A threonine sits among valines, alanines and a leucine on a helix of the target, a small polar side chain in largely hydrophobic surroundings. The target is the terminase small subunit from an unclassified member of the Caudoviricetes, and the binder is a nanobody (VHH) of 113 residues.

The target sequence is: MSMRGADRIKQERIRQVDEEGYDDQHDIGHQMQLIEAASVYMTLAVAQINGVSEREIKRAGHPKDAGAWPWGRNQYKPKDLIRNLERSGALIAAAIDAILLEQKKAEAIDELVALPDEAGVEAEDGN

The starting nanobody sequence is: DVQLQASGGGSVQAGGSLRLSCVASQNLSNFHNLGWYRQVPGSQRERVALIANFLISYAGSVEGRFTISRDNAKNSIYLQMNNLKPEDSAVYYCRAELLNSYWGQGTQVTVSS

Residues are numbered sequentially along each chain, so nanobody positions do not follow an antibody numbering scheme. Every structure and every change in binding here is computed, not measured. Each round makes one or more swaps in the current lead, the best design so far, and is judged against it. At the outset the current lead is the starting nanobody, which the model cannot place on the target with confidence.

In round 1, with N33H in the binder's CDR1 loop and F54R in its CDR2 loop, predicted affinity for the target falls. One swap trades an amide for a polar ring, and the other trades a hydrophobic ring for a flexible, positively charged chain. Neither design has a trustworthy pose, so contacts cannot explain the loss, and the blame cannot be divided between the swaps.

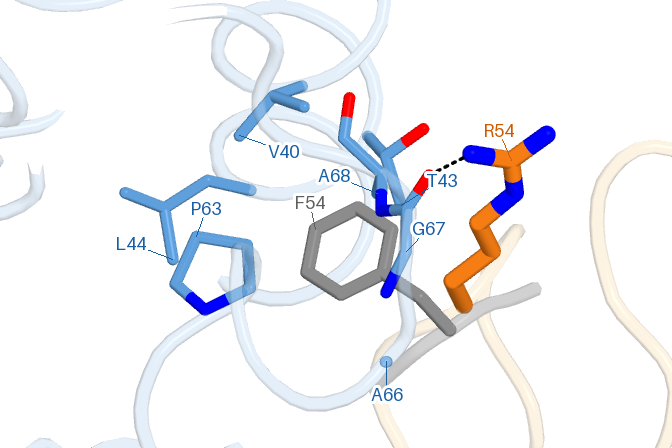
The binder's F54R swap is shown near target V40, T43, L44 and P63, with the old side chain in gray, the new one in orange and target residues in blue. These views use one predicted model apiece and draw its polar contacts as dashes; some don't hold up in repeat predictions, and the text doesn't count them.

Round 2 pairs L50E with L55F, both in CDR2: a worse binder, by prediction. Glutamate puts a negative charge where a hydrophobic leucine was, while phenylalanine keeps position 55 hydrophobic but makes it larger and flatter. The placement remains uncertain, and either change could be responsible.

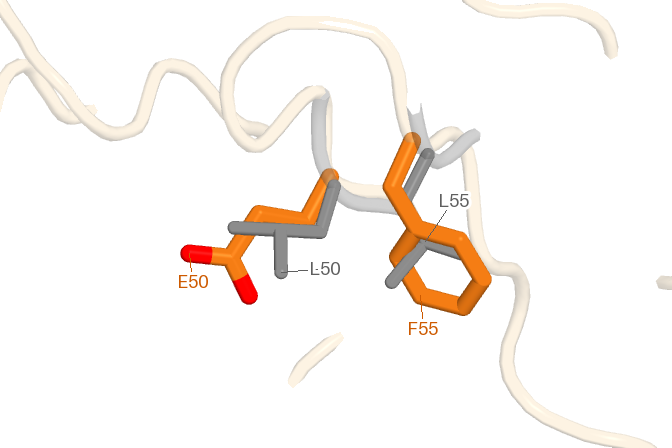
The binder's L50E and L55F swaps are shown with the old binder laid onto the new pose and no target residue near enough to draw.

Round 3 combines L50R in CDR2 with R95Q in CDR3, and according to the prediction the pair makes the binder worse at holding the target. The net charge is preserved, since one arginine arrives as another leaves, but a charge can have very different effects in a new location. There are no dependable contacts to show which swap matters.

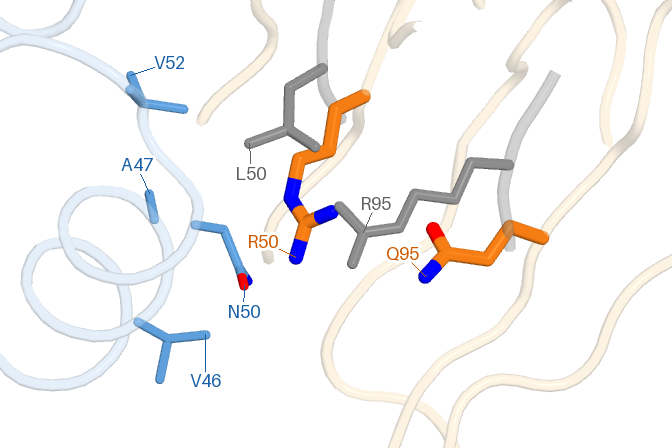
The binder's L50R and R95Q swaps are shown with target V46, A47, N50 and V52.

Round 4 tries S57R in CDR2, and the summary is a predicted setback. A small hydroxyl side chain gives way to a long, charged one. Its bulk or its charge may be unwelcome, though neither pose is firm enough to say.

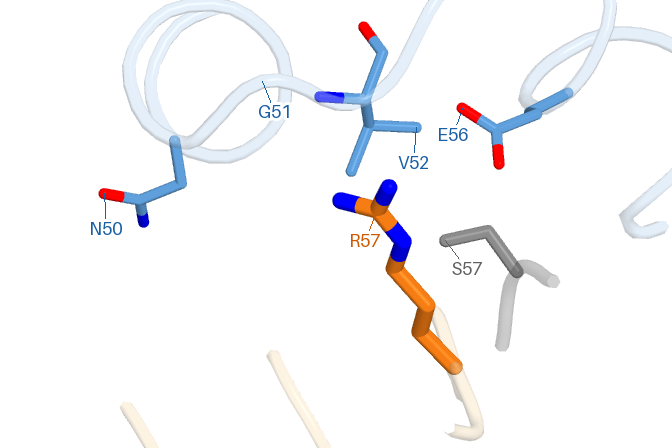
The binder's S57R swap is shown with target N50, G51, V52 and E56.

With F54L introduced in round 5, the modelled affinity falls. Leucine is hydrophobic like phenylalanine, but it is smaller and lacks the flat aromatic face. The binder still has no settled position, so it is only an inference that position 54 needs something more than a greasy side chain.

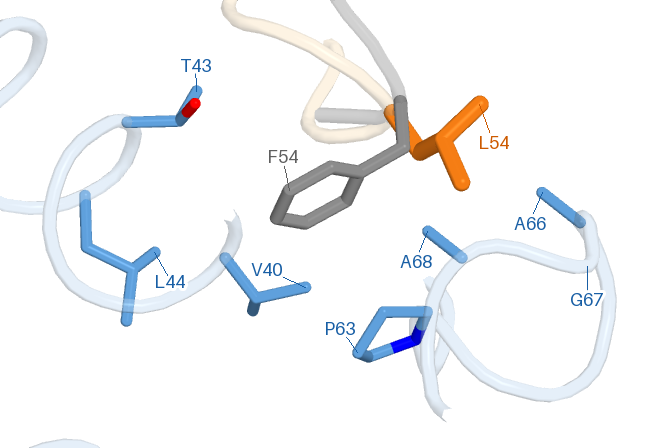
The binder's F54L swap is shown with target V40, T43, L44, P63 and A68.

Round 6 brings F54M: a worse binder in the computation. Methionine is close to phenylalanine in volume and can bend to fit many hydrophobic surfaces. Again there are no reliable contacts, but the result suggests that the shape or rigidity of the ring counts.

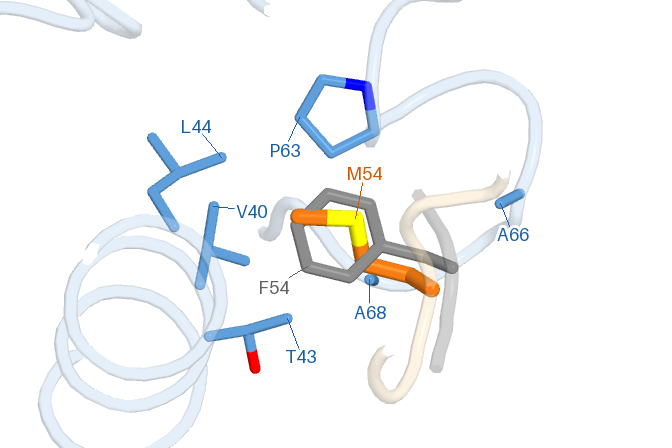
The binder's F54M swap is shown with target V40, T43, L44, P63 and A68.

According to the prediction, Y58F in round 7 makes the binder no better or worse at holding the target. This CDR2 swap removes only a hydroxyl group. The variant can be placed on the target, with its F58 just grazing target E56, so the ring appears peripheral to the interface. The starting design remains the current lead.

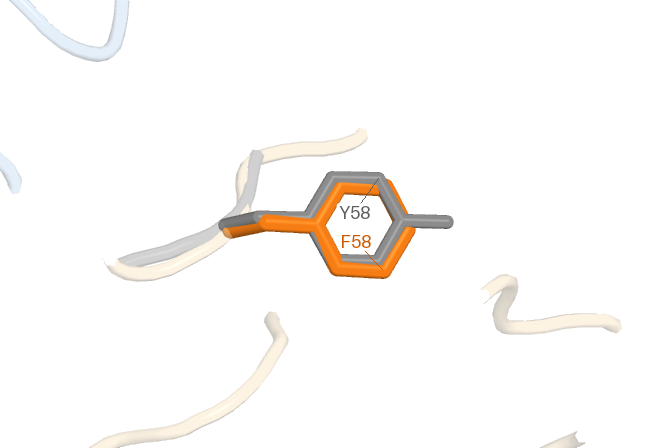
The binder's Y58F swap is shown with no target residue near enough to draw.

In round 8, F54G amounts to a computed setback. Glycine removes the side chain altogether and gives the backbone more freedom. Lost packing surface would be consistent with the leucine and methionine results, although the model offers no secure pose before or after the swap.

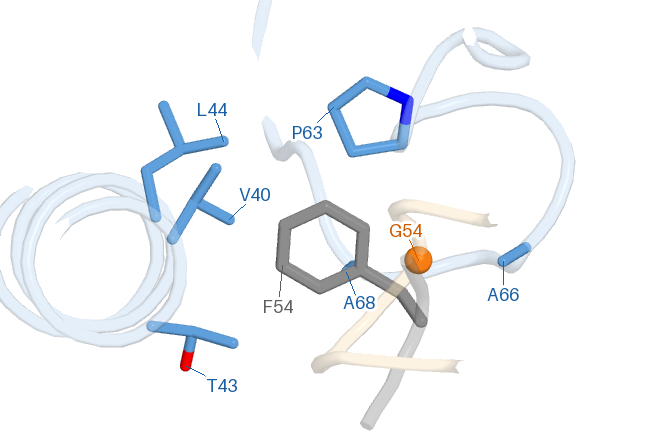
The binder's F54G swap is shown with target V40, T43, L44, P63 and A68.

With L55R introduced in round 9, the expected affinity drops. A charged group replaces the hydrophobic side chain next to the binder's F54. This stretch of CDR2 may prefer to stay nonpolar, but the placement is too doubtful to supply contacts in support.

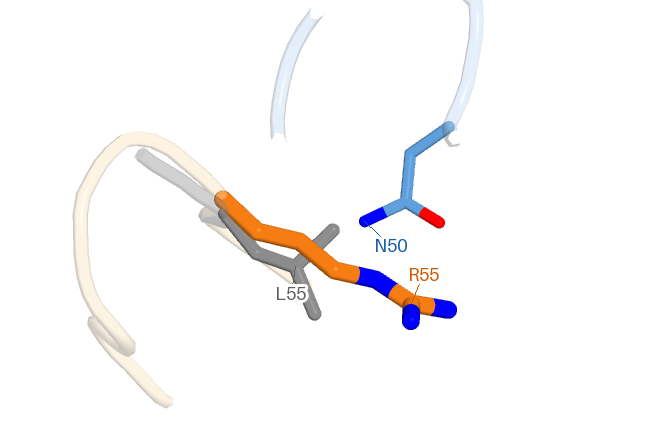
The binder's L55R swap is shown with target N50, the old binder having been laid onto the new pose.

Round 10 makes N33L: a far better binder, by prediction. The nanobody now takes a well-defined position, with L33 in CDR1 resting against target V46 and N50, a helical turn apart. Leucine resembles asparagine in outline, but it has no amide that must give up water on burial, which plausibly makes it a better neighbor for the valine. N33L is carried forward in the current lead.

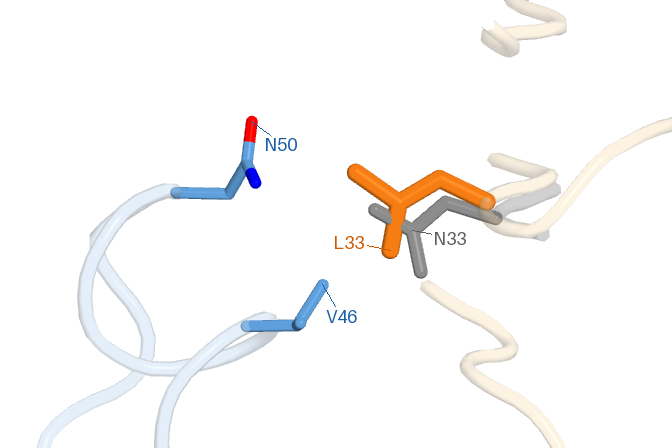
The binder's N33L swap is shown with target V46 and N50.

In round 11, the model finds that A59F makes the binder far worse at holding the target. The binder's A59, in CDR2, only brushes target E56, yet with phenylalanine there the defined pose is lost. A light contact need not mean spare room: the ring may crowd the target or disturb its own loop. Alanine stays.

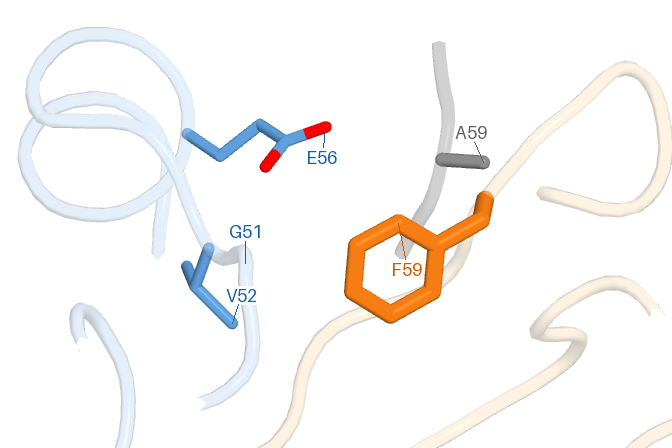
The binder's A59F swap is shown with target G51, V52 and E56.

The summary for S57T, in round 12, is a predicted improvement. Both serine and threonine lie against target V52, so the contact partner does not change. Threonine keeps the hydroxyl and adds a methyl group, which may fit the valine more snugly without the length and charge of the arginine tried earlier. The current lead now carries N33L and S57T.

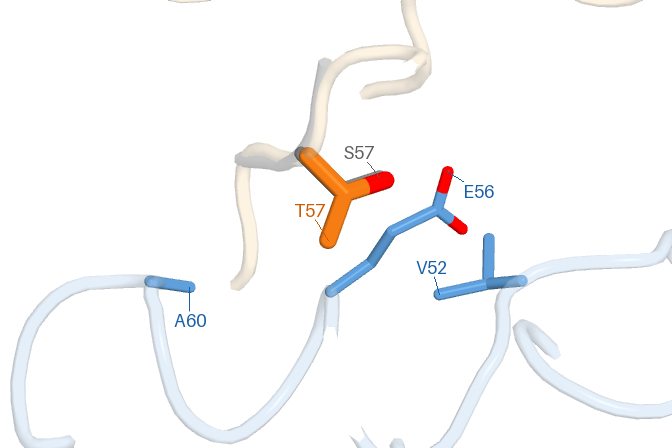
The binder's S57T swap is shown with target V52, E56 and A60.

With L33I introduced in round 13, computed affinity holds about steady. Isoleucine meets target V46 and N50 just as leucine does, and the binder's L50 gains a contact with target V52 that brings no clear benefit. Position 33 seems to accept either branching pattern in a hydrophobic side chain of this size. The current lead keeps leucine.

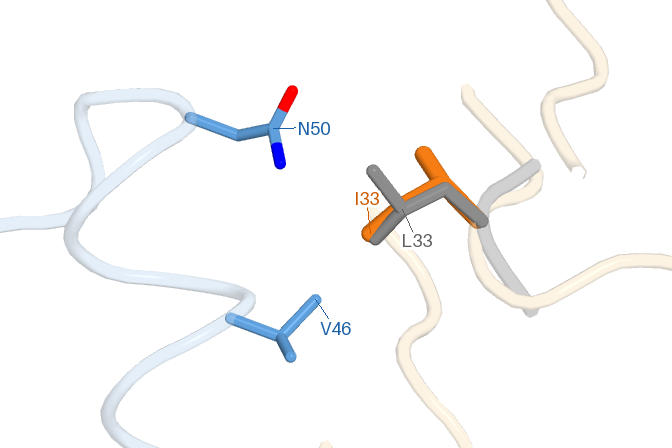
The binder's L33I swap is shown with target V46 and N50.

Round 14 tests L55N: a far worse binder in the model. In the current lead, L55 nestles against target L44, one leucine covering another, whereas the asparagine variant can no longer be placed reliably. The two side chains are broadly similar in shape, so polarity is the likely problem, a reading that also fits L55R. The swap is dropped.

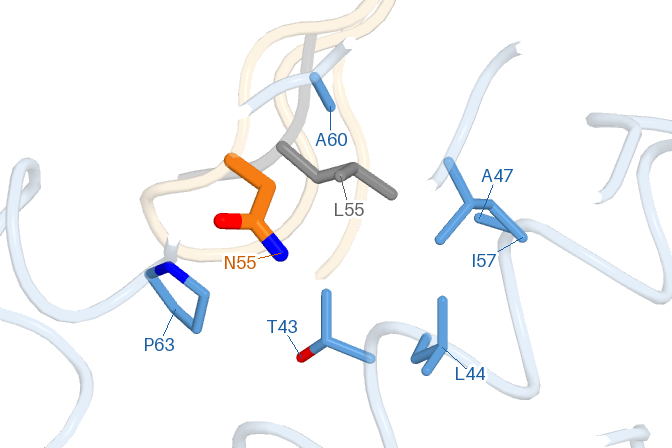
The binder's L55N swap is shown with target T43, L44, A47, A60 and P63.

According to the prediction, F54Y in round 15 leaves the binder about as good at holding the target as before. The binder's F54 sits against target V40, T43, L44, P63 and A68, a mostly nonpolar patch that helps make sense of the earlier losses at this position. Tyrosine keeps most of those contacts, reaches target A66 and forms a hydrogen bond to the backbone of target V40. However, both it and the binder's L55 lose touch with target L44. The gains and losses may cancel, and the current lead keeps F54.

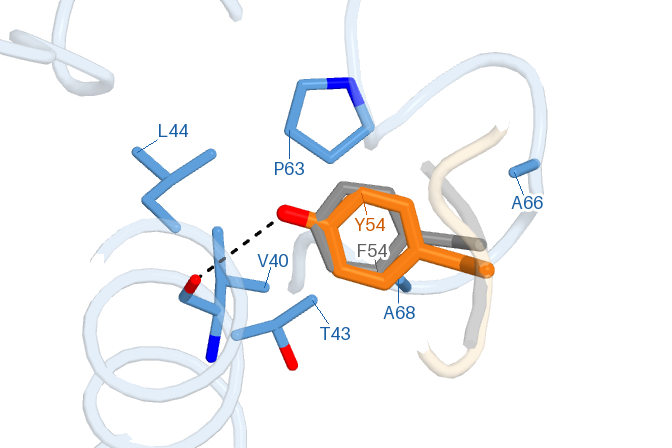
The binder's F54Y swap is shown with target V40, T43, L44, P63, A66 and A68.

Round 16 makes A52I and F54W together in CDR2, for a modelled improvement. Where the binder's A52 hardly reaches target T43, isoleucine spreads across T43, V46 and A47, apparently filling space along the helix. Tryptophan meets the same target residues as phenylalanine.

The neighbors adjust too. The binder's N53 gains a hydrogen bond to target T43, its L55 shifts from target L44 to T43, and its L33 loses contact with target V46. The new packing points toward isoleucine, but this round alone cannot separate the swaps. Both join the current lead.

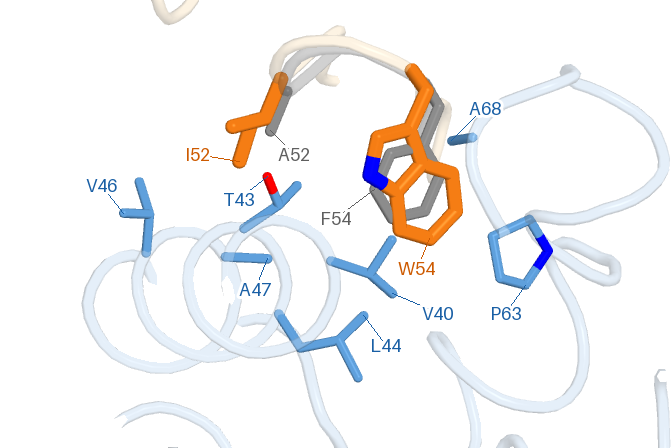
The binder's A52I and F54W swaps are shown with target V40, T43, L44, V46, A47, P63 and A68.

With W54F introduced in round 17, predicted affinity is essentially unchanged. Phenylalanine still covers target V40, T43, P63 and A68. It gives up target L44, which the binder's L55 picks up as it leaves target T43. This variant differs from the round 12 design only by A52I, so the gain in round 16 probably comes mainly from the isoleucine. The current lead retains W54.

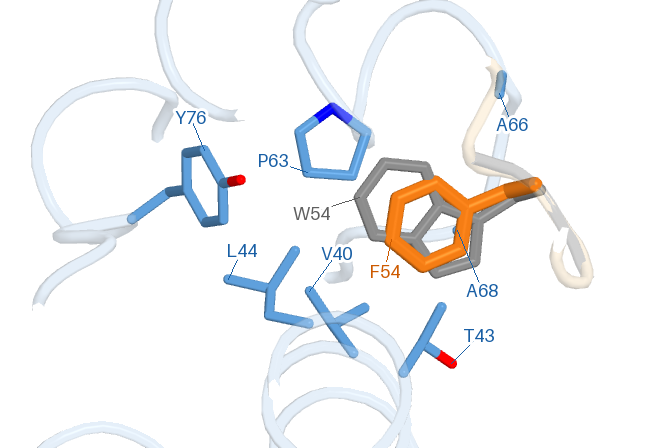
The binder's W54F swap is shown with target V40, T43, L44, P63, A68 and Y76.

The best design overall is the one from round 16, carrying N33L, A52I, F54W and S57T. It is predicted to bind far better than the starting nanobody, and its interface is modelled with confidence.

Its sequence is: DVQLQASGGGSVQAGGSLRLSCVASQNLSNFHLLGWYRQVPGSQRERVALIINWLITYAGSVEGRFTISRDNAKNSIYLQMNNLKPEDSAVYYCRAELLNSYWGQGTQVTVSS

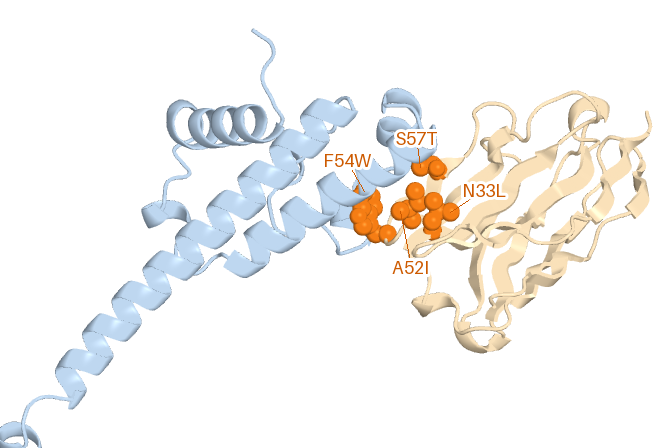
The whole final complex is shown with the target in pale blue, the binder in pale orange and the side chains that differ from the start as orange spheres.

The predictions favor a binder that covers the helical surface around target T43 with hydrophobic side chains, mostly from CDR2. Binder position 54 calls for an aromatic ring on the patch formed by target V40, T43, P63 and A68, with phenylalanine, tyrosine and tryptophan serving about equally. Isoleucine suits position 52, leucine suits position 55, and threonine suits position 57 beside target V52. In CDR1, position 33 favors leucine or isoleucine, and replacing its asparagine gives the largest predicted gain.

Polar contacts complete the modelled interface. The binder's N53 and R95 form hydrogen bonds to target T43 and N50, respectively. From the binder's framework, R47 forms a salt bridge with target E56, hydrogen bonds to the backbone of target G51 and leans on target V52, while the binder's E63 forms a salt bridge with target R59. None of these binder residues is swapped on its own, so their individual worth is untested.

The predictions disfavor losing the ring at binder position 54, placing a polar or charged residue at 55, and putting arginine at 57 or a bulky ring at 59. Charges at position 50 are also suspect, though they appear only in paired swaps. In the model, this target is best served by one aromatic anchor with closely fitting, branched side chains around it.